Substitutions in a nanobody against Cse2/CasB

The target is the type I-E CRISPR-associated protein Cse2/CasB from Oceanidesulfovibrio: MSNFGQYQNDTDFWEAVTEWRKRLDNDRGQRAELRRARTPVEIICSPAYQRGFVAHMAIKGFPLNADDIKRLAPAAGLLAHVNVFSGKSHFARQLAASNKGSQEVRDLRFKKLMAIEDTDELYLMLMRLIRYLDGSAHVKSLVRGVFWWNENTKRDWALNYYTA

The starting nanobody, numbered sequentially along its chain: QVQLVETGGGLVQAGGSLRLSCAASGSTSDLGFMGWFRQAPGKEREFVATIFWSRGRTYYADSVKGRFTISRDNGKNMVYLQMHSLKPEDTAIYYCAAERKGDYSSPTPVDYWGQGTQVTVSS

In silico complex, binder last:
């Protein structure tokens, strides 16, 4: 069905993703276009996504099929908000380790995240959480989480959050 | 600065073969990949094949898999596209392309383009 299942185990795939994001720093128009999007559909319909991210990944040897294009769109949009590629900790650990606000407030926010089922709602929530972390994100866990926002992913994120 | 020069284009009958060559010159120490794109009249430029410089990984568009082979000359900054079983739909201008690693100023991973070489496949 999707090629992402195979790609996400390839180190070259993640290098290609981060290289795309670095190149975006030198195309303010494309980055602004992606940052303005409020829904995954707006990303899918964006030239910055189709002729930018999708084309980039194909050239790097990771062509995206229709399912990949649909499901990676929110990830590409979210990465436009990322300034710092955290290399150390799962994104959920980043949320738990933040020293902003009380633990009670942070825990409530995480419970709200885990309750989300709607992809559009997830996109907006994660965008706000990336901003809350000052643009810092662990790329791999964020992208995998958005691609597969299911009960297994939510369990994995909860384990990372509560054992941080 | 990198310059890319393609050679080997021409006219060939359907089912025939051609070999394209691309020579890279100039500041070539930082190439990430080299590859081939093509553009048929009235169509957008499309990906054909790449070869990654560090590990020699290759990748092909579905439309050419099994018929085209990309290769490189390790010592000469040369890349080749061997084309077999050519079809009329392979008719296009073929462009050599290269990536410069570490310089992300271009919005795409292709930082250098050749001038192109015409391939025409007659039925």
């Amino acid at each position: 069905m999707s090629n992402f299942g195979q790609y996400q185990n390839d180190t070259d795939f993640w290098e290609a993703v981060t290289e795309w994001r670095k190149r975006l720093d030198n195309d303010r128009g494309q980055r602004a276009e992606l940052r303005r999007a409020r829904t995954p559909v707006e990303i899918i319909c964006s030239p910055a996504y189709q002729r930018g991210f999708v084309a980039h990944m194909a050239i790097k040897g990771f062509p995206l099929n229709a399912d990949d294009i649909k499901r990676l769109a929110p990830a590409a949009g979210l990465l436009a908000h990322v300034n710092v590629f955290s290399g150390k900790s799962h994104f959920a650990r980043q949320l738990a380790a933040s020293n902003k606000g009380s633990q009670e407030v942070r825990d409530l926010r995480f419970k709200k995240l885990m309750a989300i089922e709607d992809t559009d709602e997830l996109y907006l929530m994660l965008m706000r959480l990336i901003r809350y972390l000052d643009g810092s994100a662990h790329v791999k866990s964020l992208v995998r989480g958005v691609f597969w926002w299911n009960e297994n992913t939510k369990r994995d994120w909860a384990l990372n959050y509560y054992t941080a | 600065q990198v310059q890319l020069v393609e050679t080997g284009g021409g006219l060939v009958q359907a089912g025939g073969s051609l070999r394209l060559s691309c020579a890279a010159s100039g500041s070539t120490s930082d190439l990430g990949f080299m590859g081939w794109f093509r553009q048929a009249p009235g169509k957008e430029r499309e990906f054909v094949a790449t070869i990654f410089w560090s590990r020699g990984r290759t990748y092909y568009a579905d439309s050419v898999k099994g018929r085209f082979t990309i290769s490189r000359d390790n010592g000469k900054n040369m890349v080749y596209l061997q084309m077999h079983s050519l079809k009329p739909e392979d008719t296009a201008i073929y462009y050599c392309a290269a990536e410069r690693k570490g310089d992300y100023s271009s919005p795409t991973p292709v930082d250098y383009w050749g001038q192109g070489t015409q391939v025409t496949v007659s039925s």

All structures and outcomes here are computed predictions, not measurements, and real binding may differ.

1. Is binding to the target diminished in the P107L variant? Prediction: Yes, diminished. In the starting design, P107 in the binder's CDR3 loop rests against target D27. With the larger, more flexible leucine, the model cannot place the binder reliably, so the contacts do not reveal the cause. The starting design remains the reference.

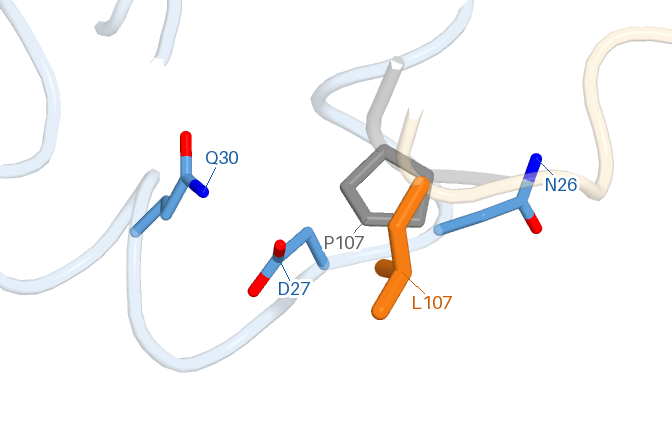
P107L near target N26, D27 and Q30, with the old side chain gray, the new one orange and target residues blue. The close-ups each come from a single predicted structure, whose polar contacts are dashed; the text counts only contacts that most of the models share.

2. Could you say whether F33L/T50H/S106D/D111L is a favourable change for binding? Prediction: No, unfavourable. In the reference, binder F33 (CDR1) lies against target I59 and K60, and binder T50 (CDR2) grazes I59. CDR3 holds target R23 through a backbone hydrogen bond from S106 and a salt bridge from D111. The variant has no dependable pose and is dropped, and no single substitution can be blamed.

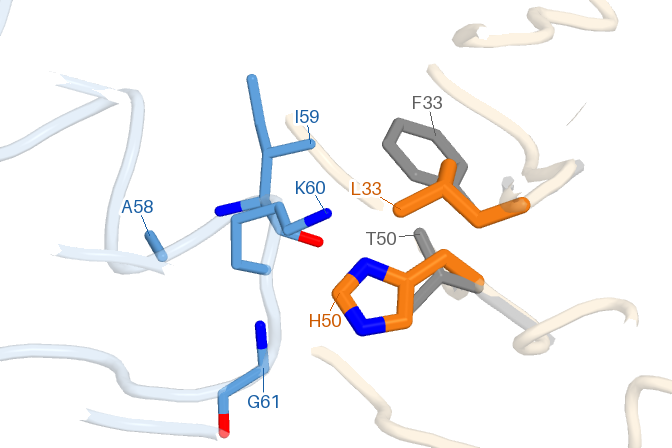
F33L and T50H laid onto the reference pose, beside target A58, I59, K60 and G61.

3. What consequence does P109N have for binding? Prediction: Binding becomes weaker. Binder P109 in CDR3 sits against target H56 and I59, whereas the variant's placement is uncertain. A polar, flexible asparagine probably replaces the rigid, nonpolar ring poorly on this surface. Proline stays.

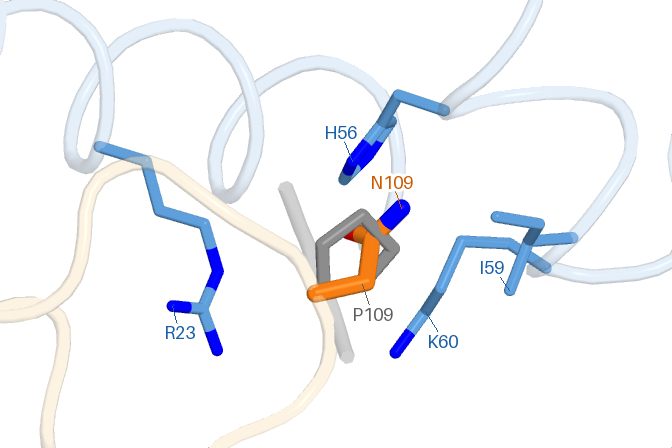
P109N with target R23, H56, I59 and K60.

4. Might the T50N variant be expected to bind more poorly? Prediction: No; it should bind better. Threonine at this CDR2 position hardly reaches target I59, while asparagine forms a hydrogen bond to its backbone. The amide extends a little farther than threonine's hydroxyl, and the new bond seems to outweigh the loss of packing between binder P107 and target D27. This variant becomes the reference.

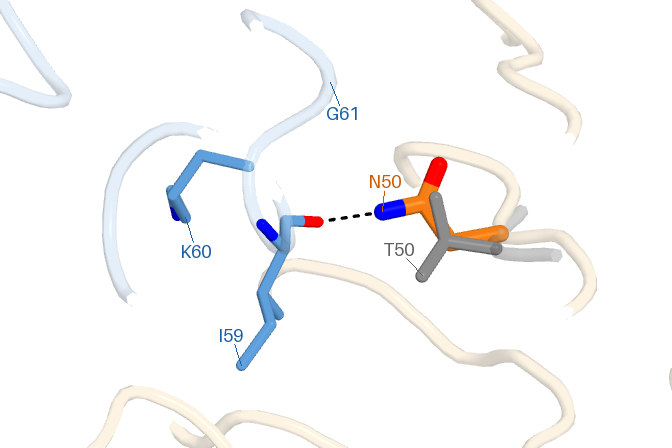
T50N with target I59, K60 and G61.

5. Would F33L/N50F/F52L/S106N strengthen the binder's grip? Prediction: No, it weakens the grip greatly. The set removes the rings of binder F33 and F52, both lying against target K60, and the amide bonded to target I59. It also alters binder S106, beside target R23. No reliable pose emerges. Lost packing and crowding at position 50 are plausible causes, but cannot be separated. The reference stands.

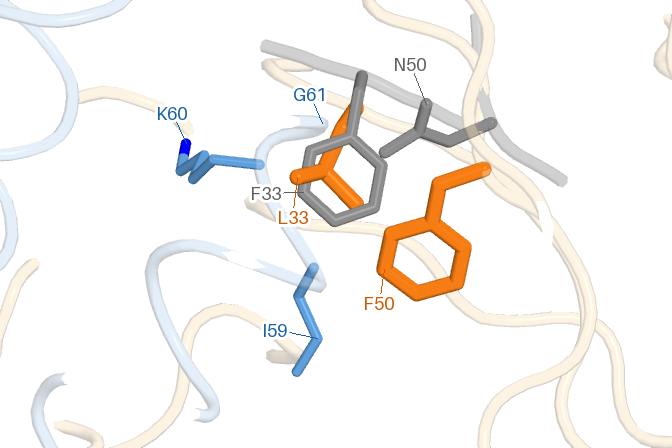
F33L and N50F with target I59, K60 and G61.

6. Is binding diminished in the F52Y/P107L/T108N/D111N variant? Prediction: No; it is enhanced. In CDR2, Y52 keeps a ring against target K60, adds a hydrogen bond to that residue's backbone and touches target D12. In CDR3, L107 settles against target R23, L24, D27 and Q30, where proline made only glancing contact. N108 and N111 give up, respectively, a backbone hydrogen bond and a salt bridge to target R23. Elsewhere, binder N50 shifts its bond from the backbone of target I59 to that of K60, binder F33 leaves I59, and binder F47 and R55 gain contact with target G61 and T11, respectively. Since P107L alone was unfavourable, its effect may depend on its neighbours, or the other substitutions may offset it. None can be credited individually, and all four enter the reference.

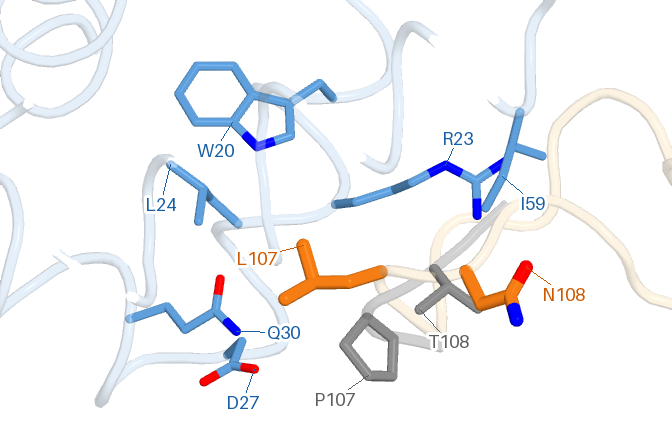
P107L and T108N with target W20, R23, L24, D27, Q30 and I59.

7. Is N50Y a favourable change for binding the target? Prediction: No, strongly unfavourable. Binder N50 hydrogen-bonds to the backbone of target K60, and with tyrosine the model finds no convincing arrangement. The ring is probably too bulky for a site so close to the target's main chain. Asparagine is kept.

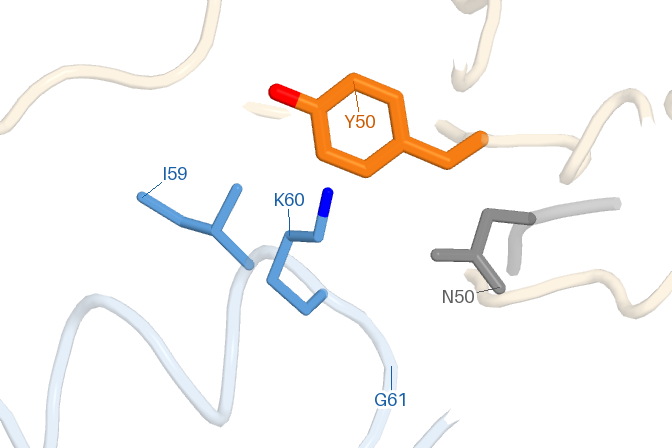
N50Y with target I59, K60 and G61.

8. What does Y52N/R55G/L107P/P109S do to binding? Prediction: Binding becomes much weaker. CDR2 loses the ring against target D12 and K60, and the arginine that forms salt bridges with target D12 and E15. CDR3 loses the leucine against target R23, L24, D27 and Q30, and the proline against target H56, I59 and K60. The variant cannot be placed with confidence, and each substitution's share is unknown. The reference is unchanged.

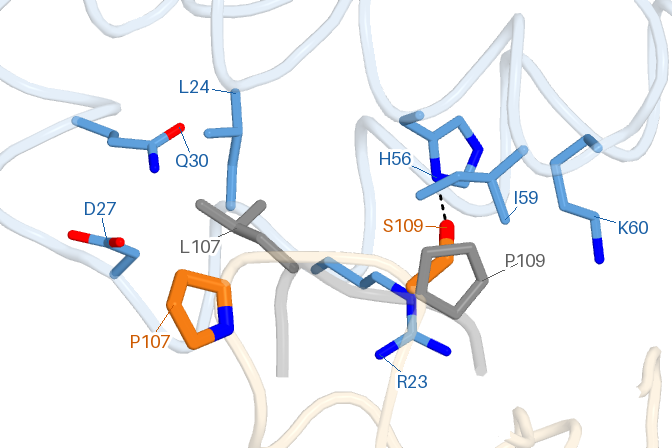
L107P and P109S with target R23, L24, D27, Q30, H56, I59 and K60.

9. Might the Y52D variant bind more poorly? Prediction: Yes, far poorer binding is expected. Aspartate could in principle pair with target K60, but no trustworthy pose appears. It probably sacrifices tyrosine's packing and its bond to the K60 backbone, while bringing negative charge near target D12. Tyrosine stays.

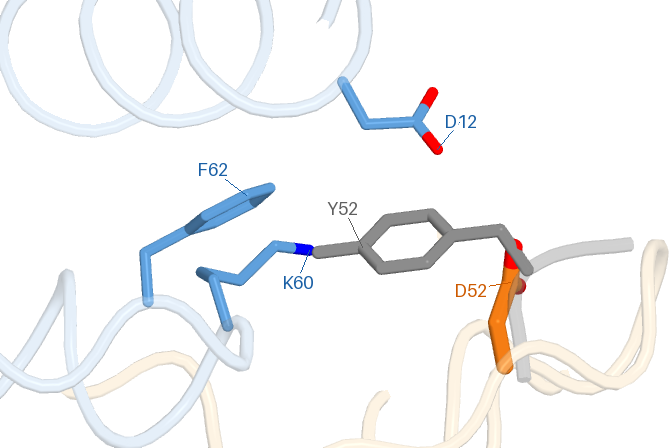
Y52D with target D12, K60 and F62.

10. Would Y104S strengthen how the binder grips the target? Prediction: No, it weakens the grip sharply. Binder Y104 in CDR3 lies across target E19, K22 and R23 and makes a backbone hydrogen bond with target N26. The serine variant has no settled placement. These charged target side chains have nonpolar stems, which a ring can presumably cover and a small serine cannot. The reference keeps Y104.

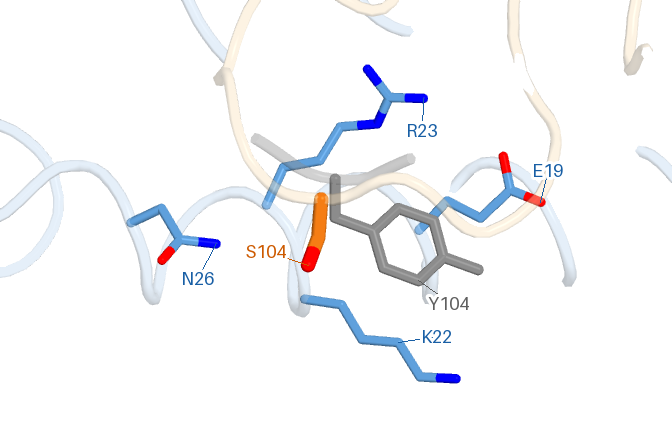
Y104S with target E19, K22, R23 and N26.

11. Is binding diminished in the R57S variant? Prediction: No; it is enhanced. This CDR2 position trades a salt bridge with target D10 for a hydrogen bond to target D12. Exposed salt bridges often contribute little, and a short serine may cost less to hold in place than a flexible arginine, though the contacts alone do not establish this. R57S joins the reference.

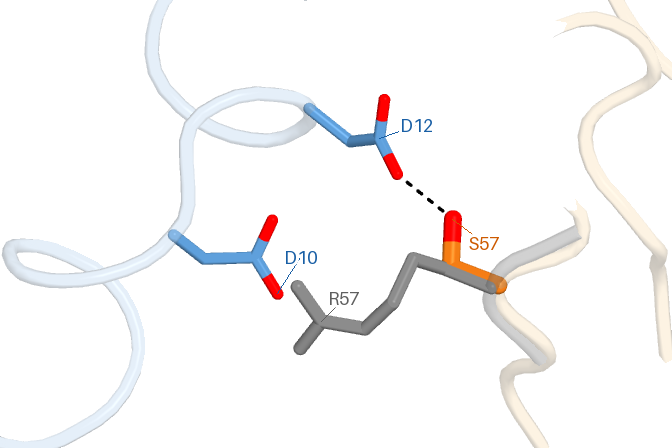
R57S with target D10 and D12.

12. Could you say whether N50T is favourable for binding? Prediction: No, unfavourable. Restoring threonine removes the bond to the backbone of target K60 and leaves only faint contact with target I59, K60 and G61. Binder E99 also stops packing against K60. As in trial 4, threonine appears too short, and N50 is retained.

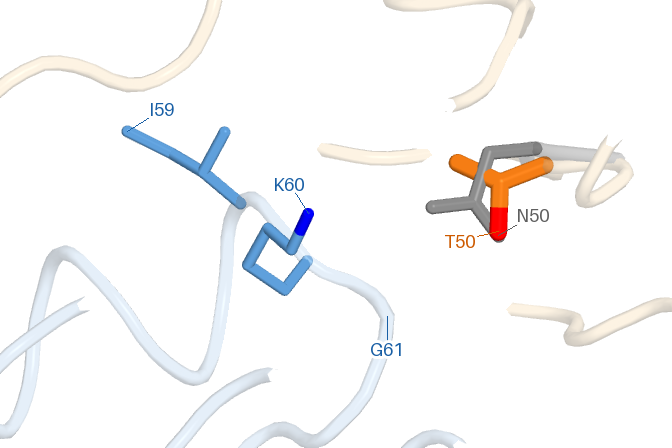
N50T with target I59, K60 and G61.

13. What consequence does P109S have for binding? Prediction: Binding becomes much weaker. In the reference, binder P109 nestles among target R23, H56, I59 and K60, while the serine variant yields no credible pose. Together with P109N, this suggests that proline's packing, its restraint of the loop, or both are important. The reference stands.

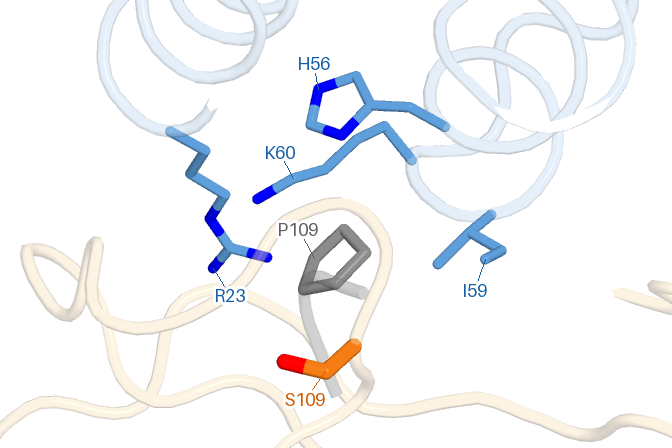
P109S with target R23, H56, I59 and K60.

14. Might the N50Q variant be expected to bind more poorly? Prediction: Yes, poorer binding is expected. Glutamine replaces the bond to the target K60 backbone with bonds to the backbones of target I59 and G61, and leans on K60. Binder F47 also gains contact with target P63. These added contacts do not explain the decline, although the longer side chain may fit only with strain. Asparagine stays.

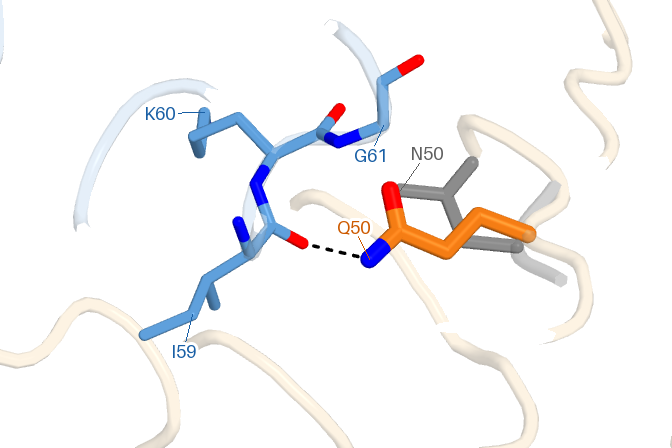
N50Q with target I59, K60 and G61.

15. Would N50Y strengthen the grip now that the reference carries S57? Prediction: No, it weakens the grip severely. As in trial 7, the amide bonded to the target K60 backbone is gone and the binder cannot be placed reliably, again suggesting too little room for a ring. The substitution is not kept.

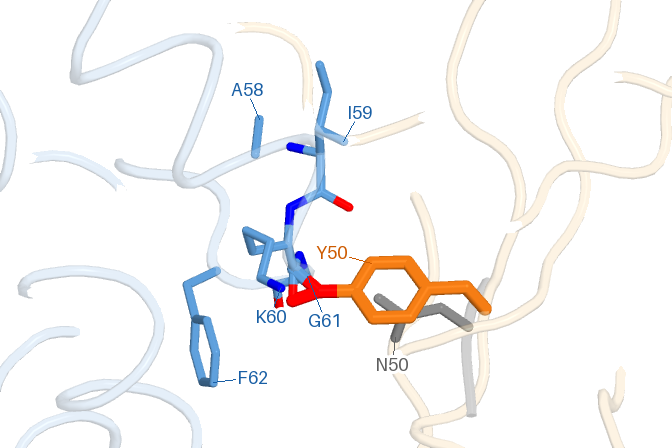
N50Y with target A58, I59, K60, G61 and F62.

The best design comes from trial 11 and carries T50N/F52Y/R57S/P107L/T108N/D111N. Its interface is modelled with confidence, and it is predicted to bind far better than the starting nanobody.

Its sequence: QVQLVETGGGLVQAGGSLRLSCAASGSTSDLGFMGWFRQAPGKEREFVANIYWSRGSTYYADSVKGRFTISRDNGKNMVYLQMHSLKPEDTAIYYCAAERKGDYSSLNPVNYWGQGTQVTVSS

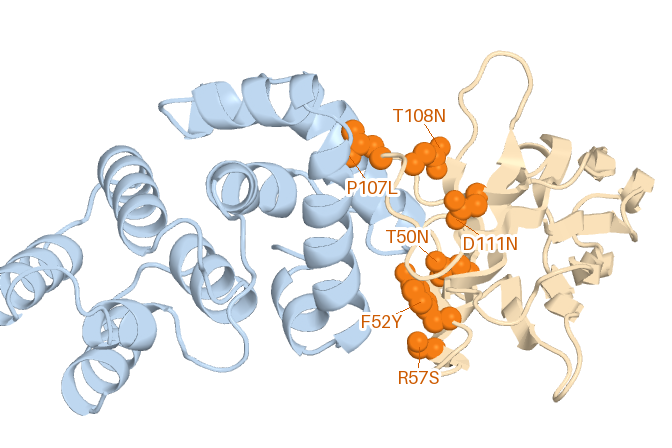
The final complex, with the target pale blue, the binder pale orange and side chains that differ from the start as orange spheres.

The predictions favour a binder that surrounds target I59, K60 and G61. They prefer asparagine at binder position 50 and support tyrosine at 52, both bonding to the K60 backbone, with proline at 109. Binder F33, F37 and F47 add aromatic packing, and binder E99 forms salt bridges with target R23 and K60. Along the target surface from E19 to Q30, the favoured design uses an aromatic Y104 and a nonpolar L107, although leucine was accepted only in combination. At the acidic patch of target D10, D12 and E15, it uses a positive R55 alongside hydrogen bonds from S57 and Y59, with serine preferred to arginine at 57.

The predictions argue against threonine, glutamine and especially tyrosine at binder position 50, aspartate at 52, serine at 104, and small polar replacements for proline at 109. On this target, they favour a side chain that fits its site over one that merely adds a contact or an opposite charge.